# Mutating a minibinder against an aspartate/glutamate racemase family protein

The target is an aspartate/glutamate racemase family protein from Alphaproteobacteria.

Target sequence: MNAEARALERGGADLLILATNTMHKLADQMMAGVSVPLLHIADATAAAIRQKGLKNPGLMATAFTMEQAFYTDRLAAAGLCPLVPVAADRAGTHQIIYEELCRDIVNEDSRSRFVAIARRLAERGADCLILGCTEVGMLLDQGNVPVPVFDTTLVHCHAALTAALAG

Starting binder sequence: MSRRKLKIGPLERASEEIQKAYERFLEGLEKEVGDPEKALEIFIFMVESSQRAKEENGYPENDGNPFIMITKEFREFVKEVRQ

A model of the two together, with the target as the first chain:
């Protein structure tokens, strides 16, 4: 990991990106002693939220992402107040992702459950919703969520292309 | 929605988790670019140039690289493809 980042720096990279969301947990270790910045998915998402004047993102993702501090702490360090669903809703979200959505199964009952979870986050003060993996975006979009939506994959890709075109 | 199976040499040895991550990134790139063929050209350039740079700079292992690099050459390629 760190040896890869150093090799790419020597190869002329002026920006690095990570294809896997889960590897962002180790970003500090992987980038130790590397001068080239990493475009971190949480930083890109936080910047997009702040640009819209929003502060209280609800997060729907895998249990790994919703329950581990590396993502939510990074949002908080950017000045946001992230909210995750209650434990039962986190378990239900995770189960639907792995048992249905990763298998390309789109169930309308599961869509209704995801919409209900998003509405509960809004009732608890979320002013936007982060779709923290592509699978959540199979059921939720701006058309069925009552607050602005930020799809992390799209935000990350947009930030990467914007950075590439700006230089 | 079915994810497209990637047939790009540097990714063929990547783990299933890493291949899925690259496929998801390509899907995001397709939405951002608005043209699947152009998005694929950009994606192939990114993956192949990253692997070549690693091989030339002391990391020849093809172990399913999670890093993608942005360079001046990449920026020029993206501008050309999107014209």
């Amino acid at each position: 990991m760190n040896a890869e980042a150093r090799a790419l720096e020597r190869g002329g990279a002026d920006l690095l990106i990570l294809a896997t969301n889960t590897m962002h947990k180790l970003a500090d270790q992987m980038m130790a002693g590397v001068s080239v910045p990493l475009l971190h998915i949480a930083d890109a998402t936080a910047a997009a939220i702040r640009q819209k004047g929003l502060k209280n993102p609800g997060l729907m993702a895998t249990a790994f992402t919703m329950e581990q501090a590396f993502y939510t702490d990074r949002l908080a360090a950017a000045g946001l107040c992230p909210l995750v669903p209650v434990a039962a809703d986190r378990a239900g979200t995770h189960q639907i992702i792995y048992e249905e959505l990763c298998r390309d199964i789109v169930n309308e009952d599961s869509r209704s459950r995801f919409v209900a979870i998003a509405r509960r986050l809004a009732e608890r003060g979320a002013d936007c919703l982060i779709l923290g993996c592509t699978e959540v975006g199979m059921l939720l979009d701006q058309g069925n969520v009552p607050v602005p939506v930020f799809d992390t994959t799209l935000v990350h890709c947009h930030a990467a292309l914007t950075a590439a075109l700006a230089g | 929605m079915s994810r497209r199976k990637l047939k790009i040499g540097p990714l063929e040895r990547a783990s299933e988790e890493i291949q899925k991550a690259y496929e998801r990134f390509l899907e995001g790139l397709e939405k951002e670019v608005g043209d699947p063929e152009k998005a694929l050209e950009i994606f192939i350039f990114m993956v192949e140039s990253s692997q070549r740079a690693k091989e030339e700079n002391g990391y020849p292992e093809n172990d399913g690289n999670p890093f993608i690099m942005i360079t001046k050459e990449f920026r020029e390629f993206v501008k050309e493809v999107r014209q």

All structures and changes in binding described here are computational predictions, and none has been confirmed by measurement.

## 1. Arg3 to Ala

The binder's Arg3, in a loop, only grazes the target's Asp104 and Glu135. With Ala there, the variant performs on a par with the starting design in silico. Ala3 makes no lasting contact, and the arginine probably contributed little. The starting sequence remains the working design.

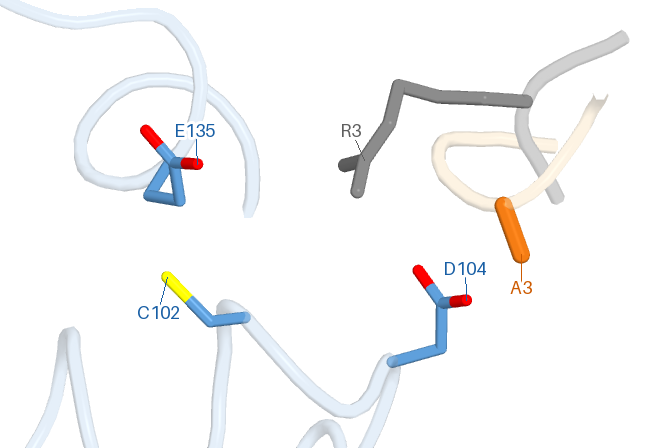
Arg3 to Ala near the target's Cys102, Asp104 and Glu135, with the old side chain gray, the new one orange and target residues blue. In every panel, a dashed line is a polar contact in that particular model; the text follows the consensus of the predictions, so the two can differ.

## 2. Asn57 to Ala, Tyr59 to Arg, Lys72 to Phe

In a binder loop, Asn57 rests on the target's Ala7 and Arg10 and makes a backbone hydrogen bond to Arg10, while Tyr59 covers Ala3 and Glu4. Binder Lys72, in helix 3, brushes the target's Asp14.

This variant underperforms badly in silico and is dropped. It cannot be placed reliably on the target, so there are no new contacts to interpret. Losing both loop contacts at once is a plausible cause.

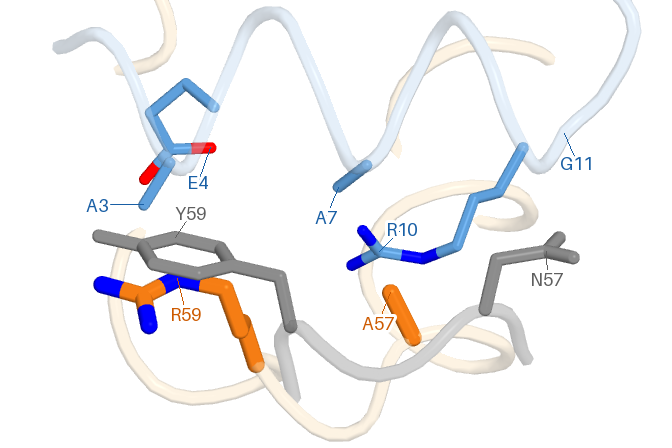
Tyr59 to Arg and Asn57 to Ala, with the target's Ala3, Glu4, Ala7, Arg10 and Gly11.

## 3. Ala21 to Gly, Glu32 to Val, Thr71 to Ser

In binder helix 1, Ala21 sits on the target's Ala19 and Thr20, and Glu32 lies against His158 and Leu161, hydrogen bonding to the histidine. Binder Thr71, in a loop, skims target residues Gly12 to Asp14.

The variant outperforms the working design in silico, and all three mutations are kept. Val32 gives up the hydrogen bond but spreads across the target's Leu154, Cys157, His158 and Leu161, while Gly21 and Ser71 hardly engage. That largely nonpolar patch may suit valine better than a carboxylate, although the mutations are not tested separately.

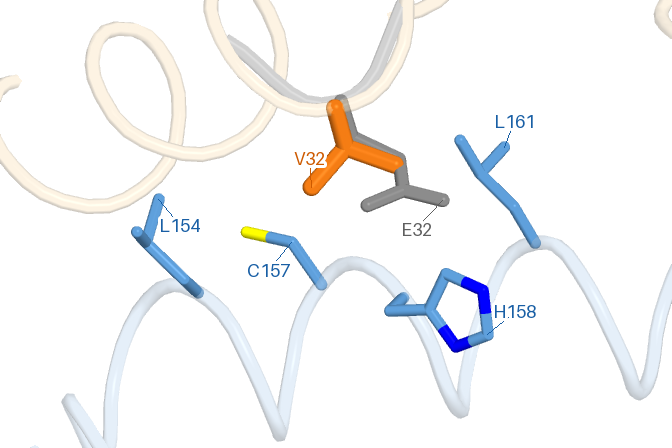
Glu32 to Val, with the target's Leu154, Cys157, His158 and Leu161.

## 4. Arg3 to Val, Asn57 to Trp, Ile70 to Leu

In the current model, binder Arg3 forms a salt bridge with the target's Asp104, and Asn57 still holds Ala7 and Arg10. Ile70, on the binder's strand, pairs its backbone with the target's Asp14 and Leu15 and leans on Leu15.

In silico the combination underperforms, and it is set aside. Leu70 preserves the pairing and adds the target's Ile17 and Ala164. Val3 loses the salt bridge, however, and Trp57 reaches Gly11 but loses the backbone bond to Arg10. The extra packing may not repay the missing polar contacts.

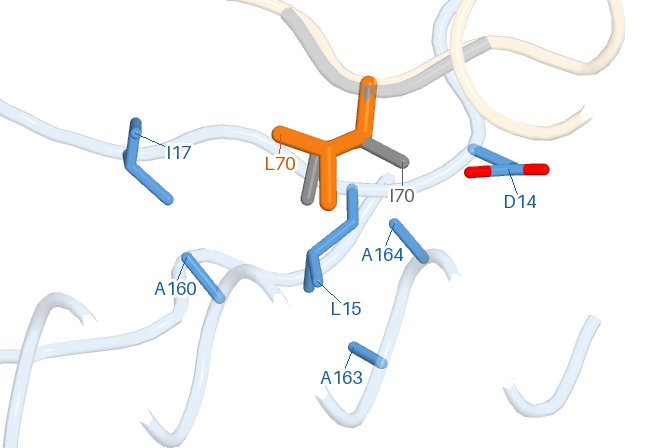
Ile70 to Leu, with the target's Asp14, Leu15, Ile17, Ala160, Ala163 and Ala164.

## 5. Tyr22 to Gln, Tyr59 to Met, Met69 to Leu

Binder Tyr22, in helix 1, touches the target's Ala19, and Tyr59 covers Ala3 and Glu4. The binder's Met69 extends from its strand onto the target's Leu8 and Ala13.

The variant underperforms the working design in silico and is not kept. Each new residue retains its partners, and Met59 adds the target's Ala7. Elsewhere, contacts are both gained and lost, so they offer no clear explanation.

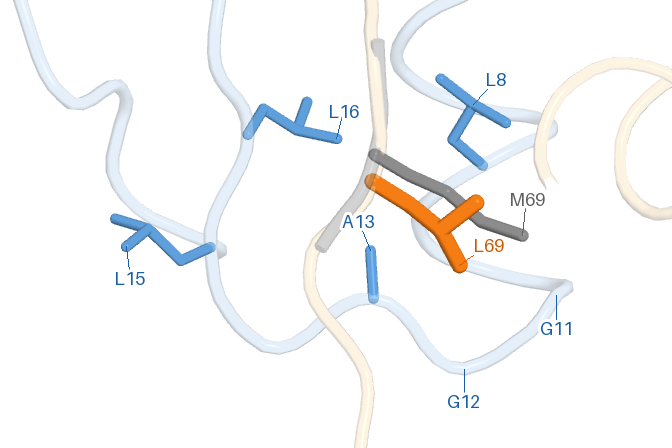
Met69 to Leu, with the target's Leu8, Gly11, Gly12, Ala13, Leu15 and Leu16.

## 6. Lys54 to Phe, Asn57 to His, Phe67 to Leu

Lys54, in binder helix 2, lies on the target's Leu8 and forms a salt bridge with Glu4, while Asn57 holds Ala7 and Arg10. Phe67, on the binder's strand, fills a mostly hydrophobic site that includes the target's Met1, Leu8, Leu16, Leu18, Met30 and Met31.

The variant is about level with the working design in silico, so nothing is carried forward. Phe54 keeps the packing without the salt bridge, His57 preserves the backbone bond, and Leu67 lets go of Leu8 and Met31. Neither the salt bridge nor the ring at 67 looks essential, though the mutations could offset one another.

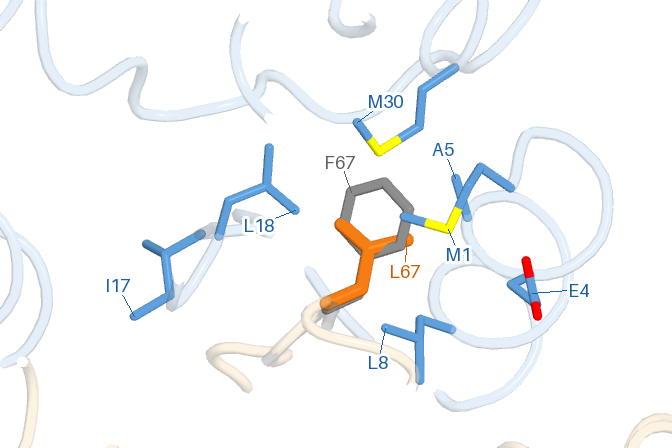
Phe67 to Leu, with the target's Met1, Glu4, Ala5, Leu8, Ile17, Leu18 and Met30.

## 7. Glu17 to Lys, Arg24 to Leu, Ile70 to Pro

From binder helix 1, Glu17 hydrogen bonds to the target's Thr22, and Arg24 bonds to Thr134 and forms a salt bridge with Glu135. Binder Ile70 pairs with the target backbone at Asp14 and Leu15.

The result underperforms by a wide margin in silico and is discarded. Lys17 and Leu24 lose those polar interactions, and Pro70 keeps only its packing against the target's Leu15. Proline has no amide hydrogen to donate, so broken strand pairing is a likely contributor, alongside the losses on helix 1.

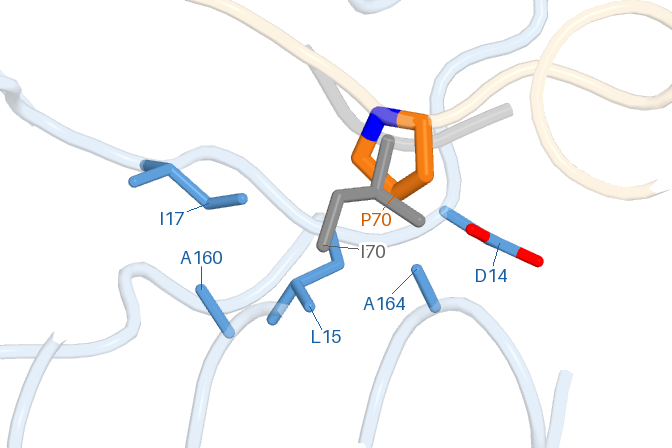
Ile70 to Pro, with the target's Asp14, Leu15, Ile17, Ala160 and Ala164.

## 8. Phe25 to Leu, Lys31 to Ala, Met69 to His

Phe25, in binder helix 1, spans the target's Ile17, Ala19 and Cys157, and binder Lys31 lies along Leu154. The binder's Met69 rests on the target's Leu8 and Ala13.

This set also underperforms heavily in silico, leaving the working design unchanged. Leu25 and Ala31 scarcely reach the target, while His69 puts a polar ring against the same nonpolar partners. Weaker packing along helix 1 and a poor match at 69 may both contribute.

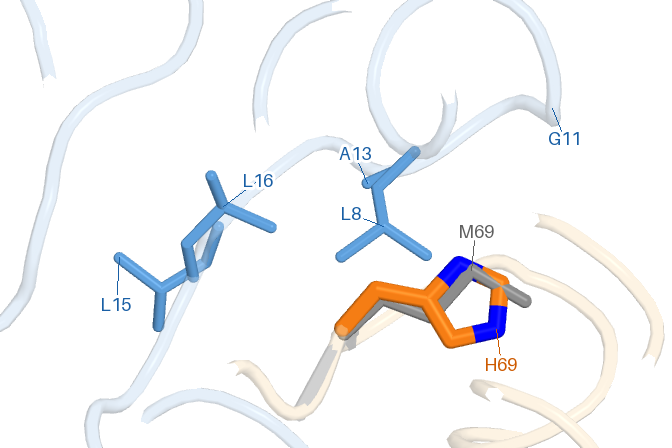
Met69 to His, with the target's Leu8, Gly11, Ala13, Leu15 and Leu16.

## 9. Arg24 to Gln, Asn65 to Ser, Glu76 to Lys

Binder Arg24 engages the target's Thr134 and Glu135, and Asn65, in a binder loop, touches the target's Glu4. Glu76, in binder helix 3, has no persistent partner.

Together these outperform the working design in silico, and all three are adopted. Gln24 keeps the hydrogen bond to Thr134, while the binder's Lys20 takes over the salt bridge with Glu135. Ser65 gains a hydrogen bond to Glu4, and Lys76 stays clear of the target. Adding a polar bond while keeping Glu135 paired could explain the gain, but no single mutation can be credited.

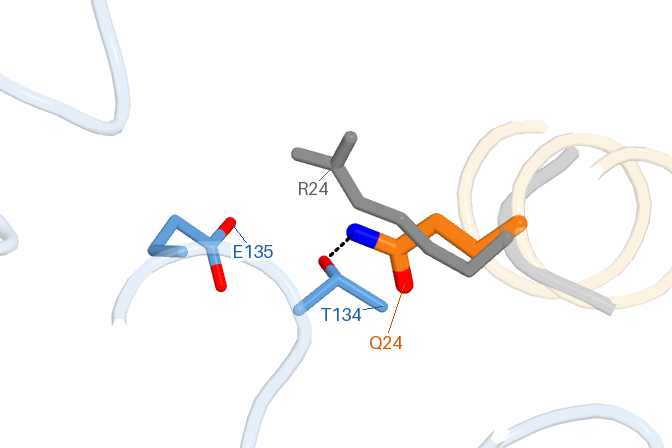
Arg24 to Gln, with the target's Thr134 and Glu135.

## 10. Met69 to Phe

Here the only change is to binder Met69, which lies on the target's Leu8 and Ala13. Phenylalanine underperforms methionine in silico and is not retained. The ring meets the same partners, but the neighboring binder Ile70 loses contact with the target's Ala160. A flexible, unbranched chain may fit here with less disturbance to the strand, which would also agree with the Leu and His variants.

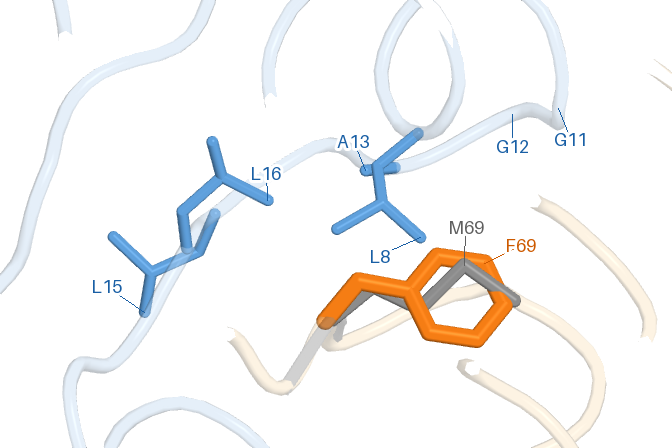
Met69 to Phe, with the target's Leu8, Gly11, Gly12, Ala13, Leu15 and Leu16.

## 11. Lys54 to Ala, Phe67 to Val, Met69 to Tyr

All three binder residues touch the target's Leu8. Lys54 also pairs with Glu4, Phe67 fills the site around Leu18 and Met30, and Met69 reaches Ala13.

The trio underperforms in silico and goes no further. Ala54 loses Glu4, and Val67 touches only Glu4, Leu8 and Met30. With Tyr69, binder Ile70 again loses the target's Ala160. That echo of Phe69 casts suspicion on the ring, though the other mutations may share the cost.

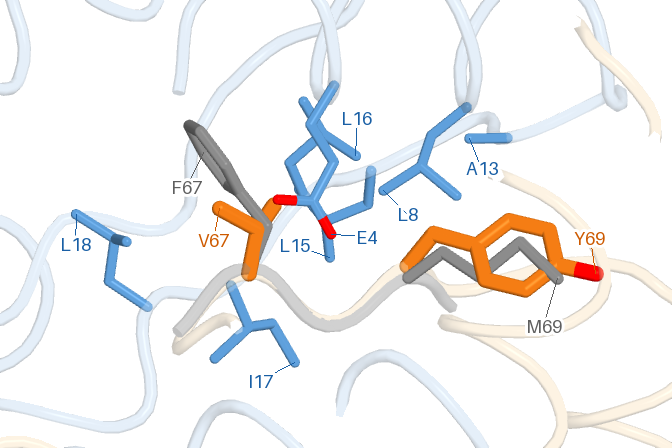
Phe67 to Val and Met69 to Tyr, with the target's Glu4, Leu8, Ala13 and Leu15 through Leu18.

## 12. Ile18 to Val

Ile18, in binder helix 1, sits against the target's Thr20. Shortening it leaves performance essentially unchanged in silico, and the working design keeps isoleucine. Val18 still reaches Thr20, so the extra carbon seems to matter little.

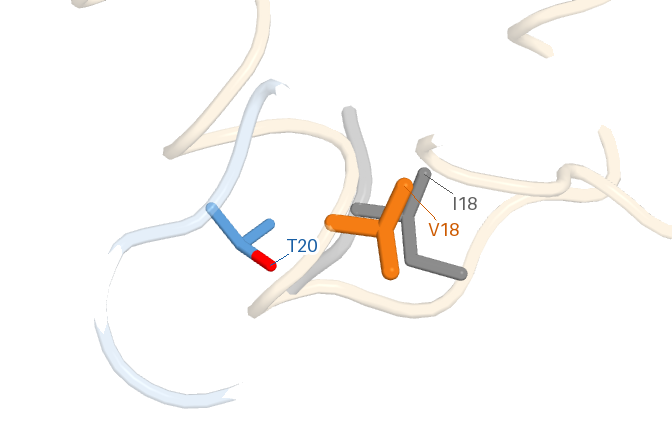
Ile18 to Val, with the target's Thr20.

## 13. Val33 to Ile, Ala53 to Leu, Tyr59 to Trp

Val33, in binder helix 1, just reaches the target's Leu161, and Ala53, in helix 2, grazes Ala7, Leu8 and Gly11. Binder Tyr59 covers the target's Ala3 and Glu4.

The bulkier variant underperforms in silico and is left behind. Ile33 now presses on Leu161, Leu53 on Leu8 and Gly11, and Trp59 additionally on Ala7. But binder Val32 loses Cys157, Lys54 loses Leu8, and Asn57 loses its backbone bond to Arg10. The added bulk appears to displace existing contacts.

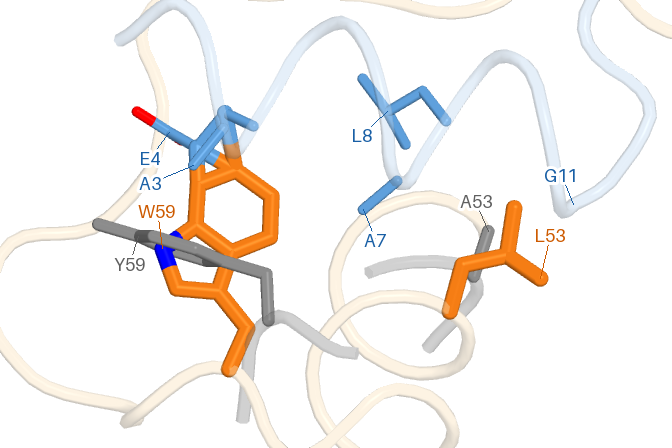
Tyr59 to Trp and Ala53 to Leu, with the target's Ala3, Glu4, Ala7, Leu8 and Gly11.

## 14. Phe67 to Val

Binder Phe67 contacts the target's Met1, Ala5, Leu8, Leu16, Leu18, Met30 and Met31. On its own, the mutation to valine outperforms the working design in silico and is carried forward.

Val67 touches only Met1, Glu4 and Met30, and binder Lys54 loses its salt bridge, so the contacts do not explain the gain. Valine's preference for strands may help, or the ring may have been crowded. The setback in variant 11 therefore probably came from Ala54, Tyr69 or their combination with valine.

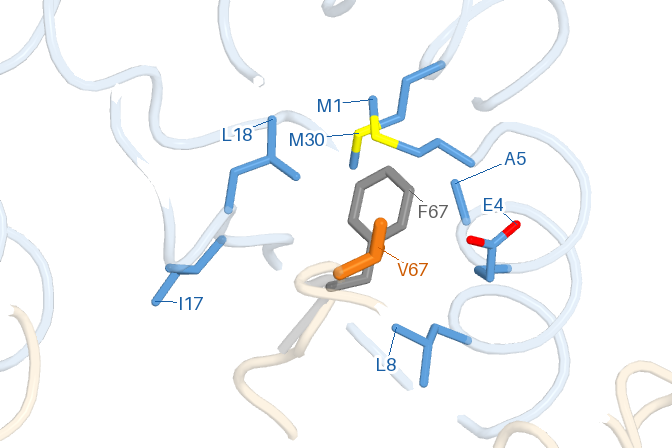
Phe67 to Val, with the target's Met1, Glu4, Ala5, Leu8, Ile17, Leu18 and Met30.

## 15. Ala53 to Leu, Val67 to Phe, Lys72 to His

Binder Ala53 grazes the target's Ala7, Leu8 and Gly11, Val67 meets Met1, Glu4 and Met30, and Lys72 brushes Gly12 and Asp14.

In silico this variant underperforms severely, and it is rejected. Phe67 recovers most of its former partners, Leu53 presses on Leu8 and Gly11, and His72 makes no stable contact. Undoing the valine mutation probably accounts for part of the drop, and crowding by Leu53 may add to it, as suspected in variant 13.

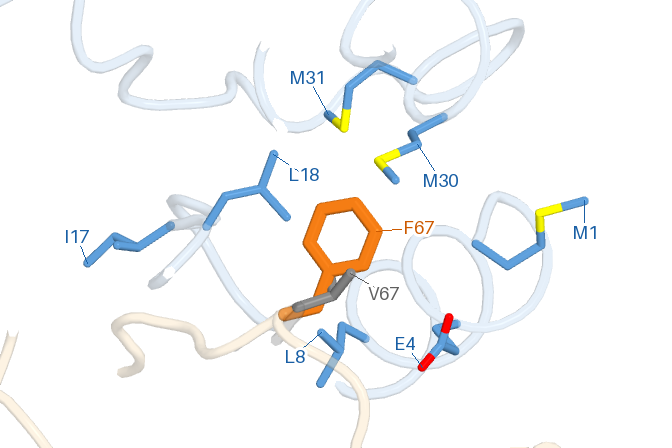
Val67 to Phe, with the target's Met1, Glu4, Leu8, Ile17, Leu18, Met30 and Met31.

## The final design

Variant 14 is the best overall, far outperforming the starting design in silico with a confidently predicted interface. It carries Ala21 to Gly, Arg24 to Gln, Glu32 to Val, Asn65 to Ser, Phe67 to Val, Thr71 to Ser and Glu76 to Lys.

Final binder sequence: MSRRKLKIGPLERASEEIQKGYEQFLEGLEKVVGDPEKALEIFIFMVESSQRAKEENGYPENDGSPVIMISKEFRKFVKEVRQ

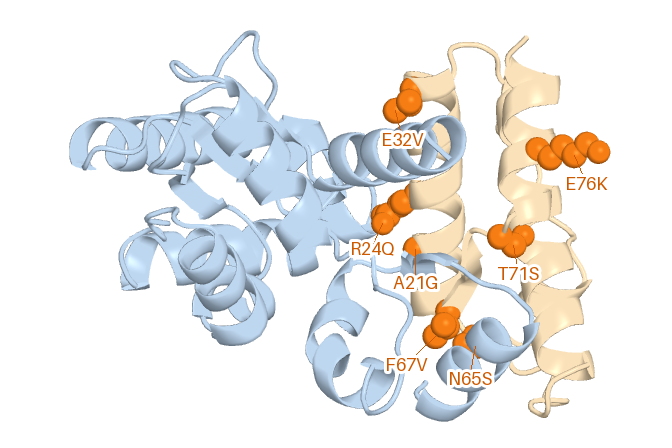
The final complex, with the target pale blue, the binder pale orange and side chains that differ from the start as orange spheres.

## What this target wants from a binder

The predictions favor a binder whose residues 66 to 70 pair, backbone to backbone, with the target's Asp14, Leu15, Ile17 and Ala19. Along that stretch they prefer compact valine over phenylalanine at 67 and flexible methionine at 69, with isoleucine retained at 68 and 70.

Binder helix 1 does best with Phe25, Leu29, Lys31 and Val32 covering the target's Ile17 and its surface from Leu154 to Leu161. Helix 3 adds nonpolar packing on the target's Ala164 and Leu165, and a salt bridge from Arg75 to Asp14. The favored polar partners are binder Glu17 for Thr22, Lys20 for Glu135, Gln24 for Thr134 and Ser65 for Glu4, with a residue at 57 that preserves the backbone bond to Arg10. Most of these preferences rest on grouped mutations or unchanged contacts.

The predictions argue against a ring at binder position 69 and, less directly, against proline in the strand, smaller side chains at 25 and 31, and extra bulk at 53. More contacts alone do not make a design better in silico.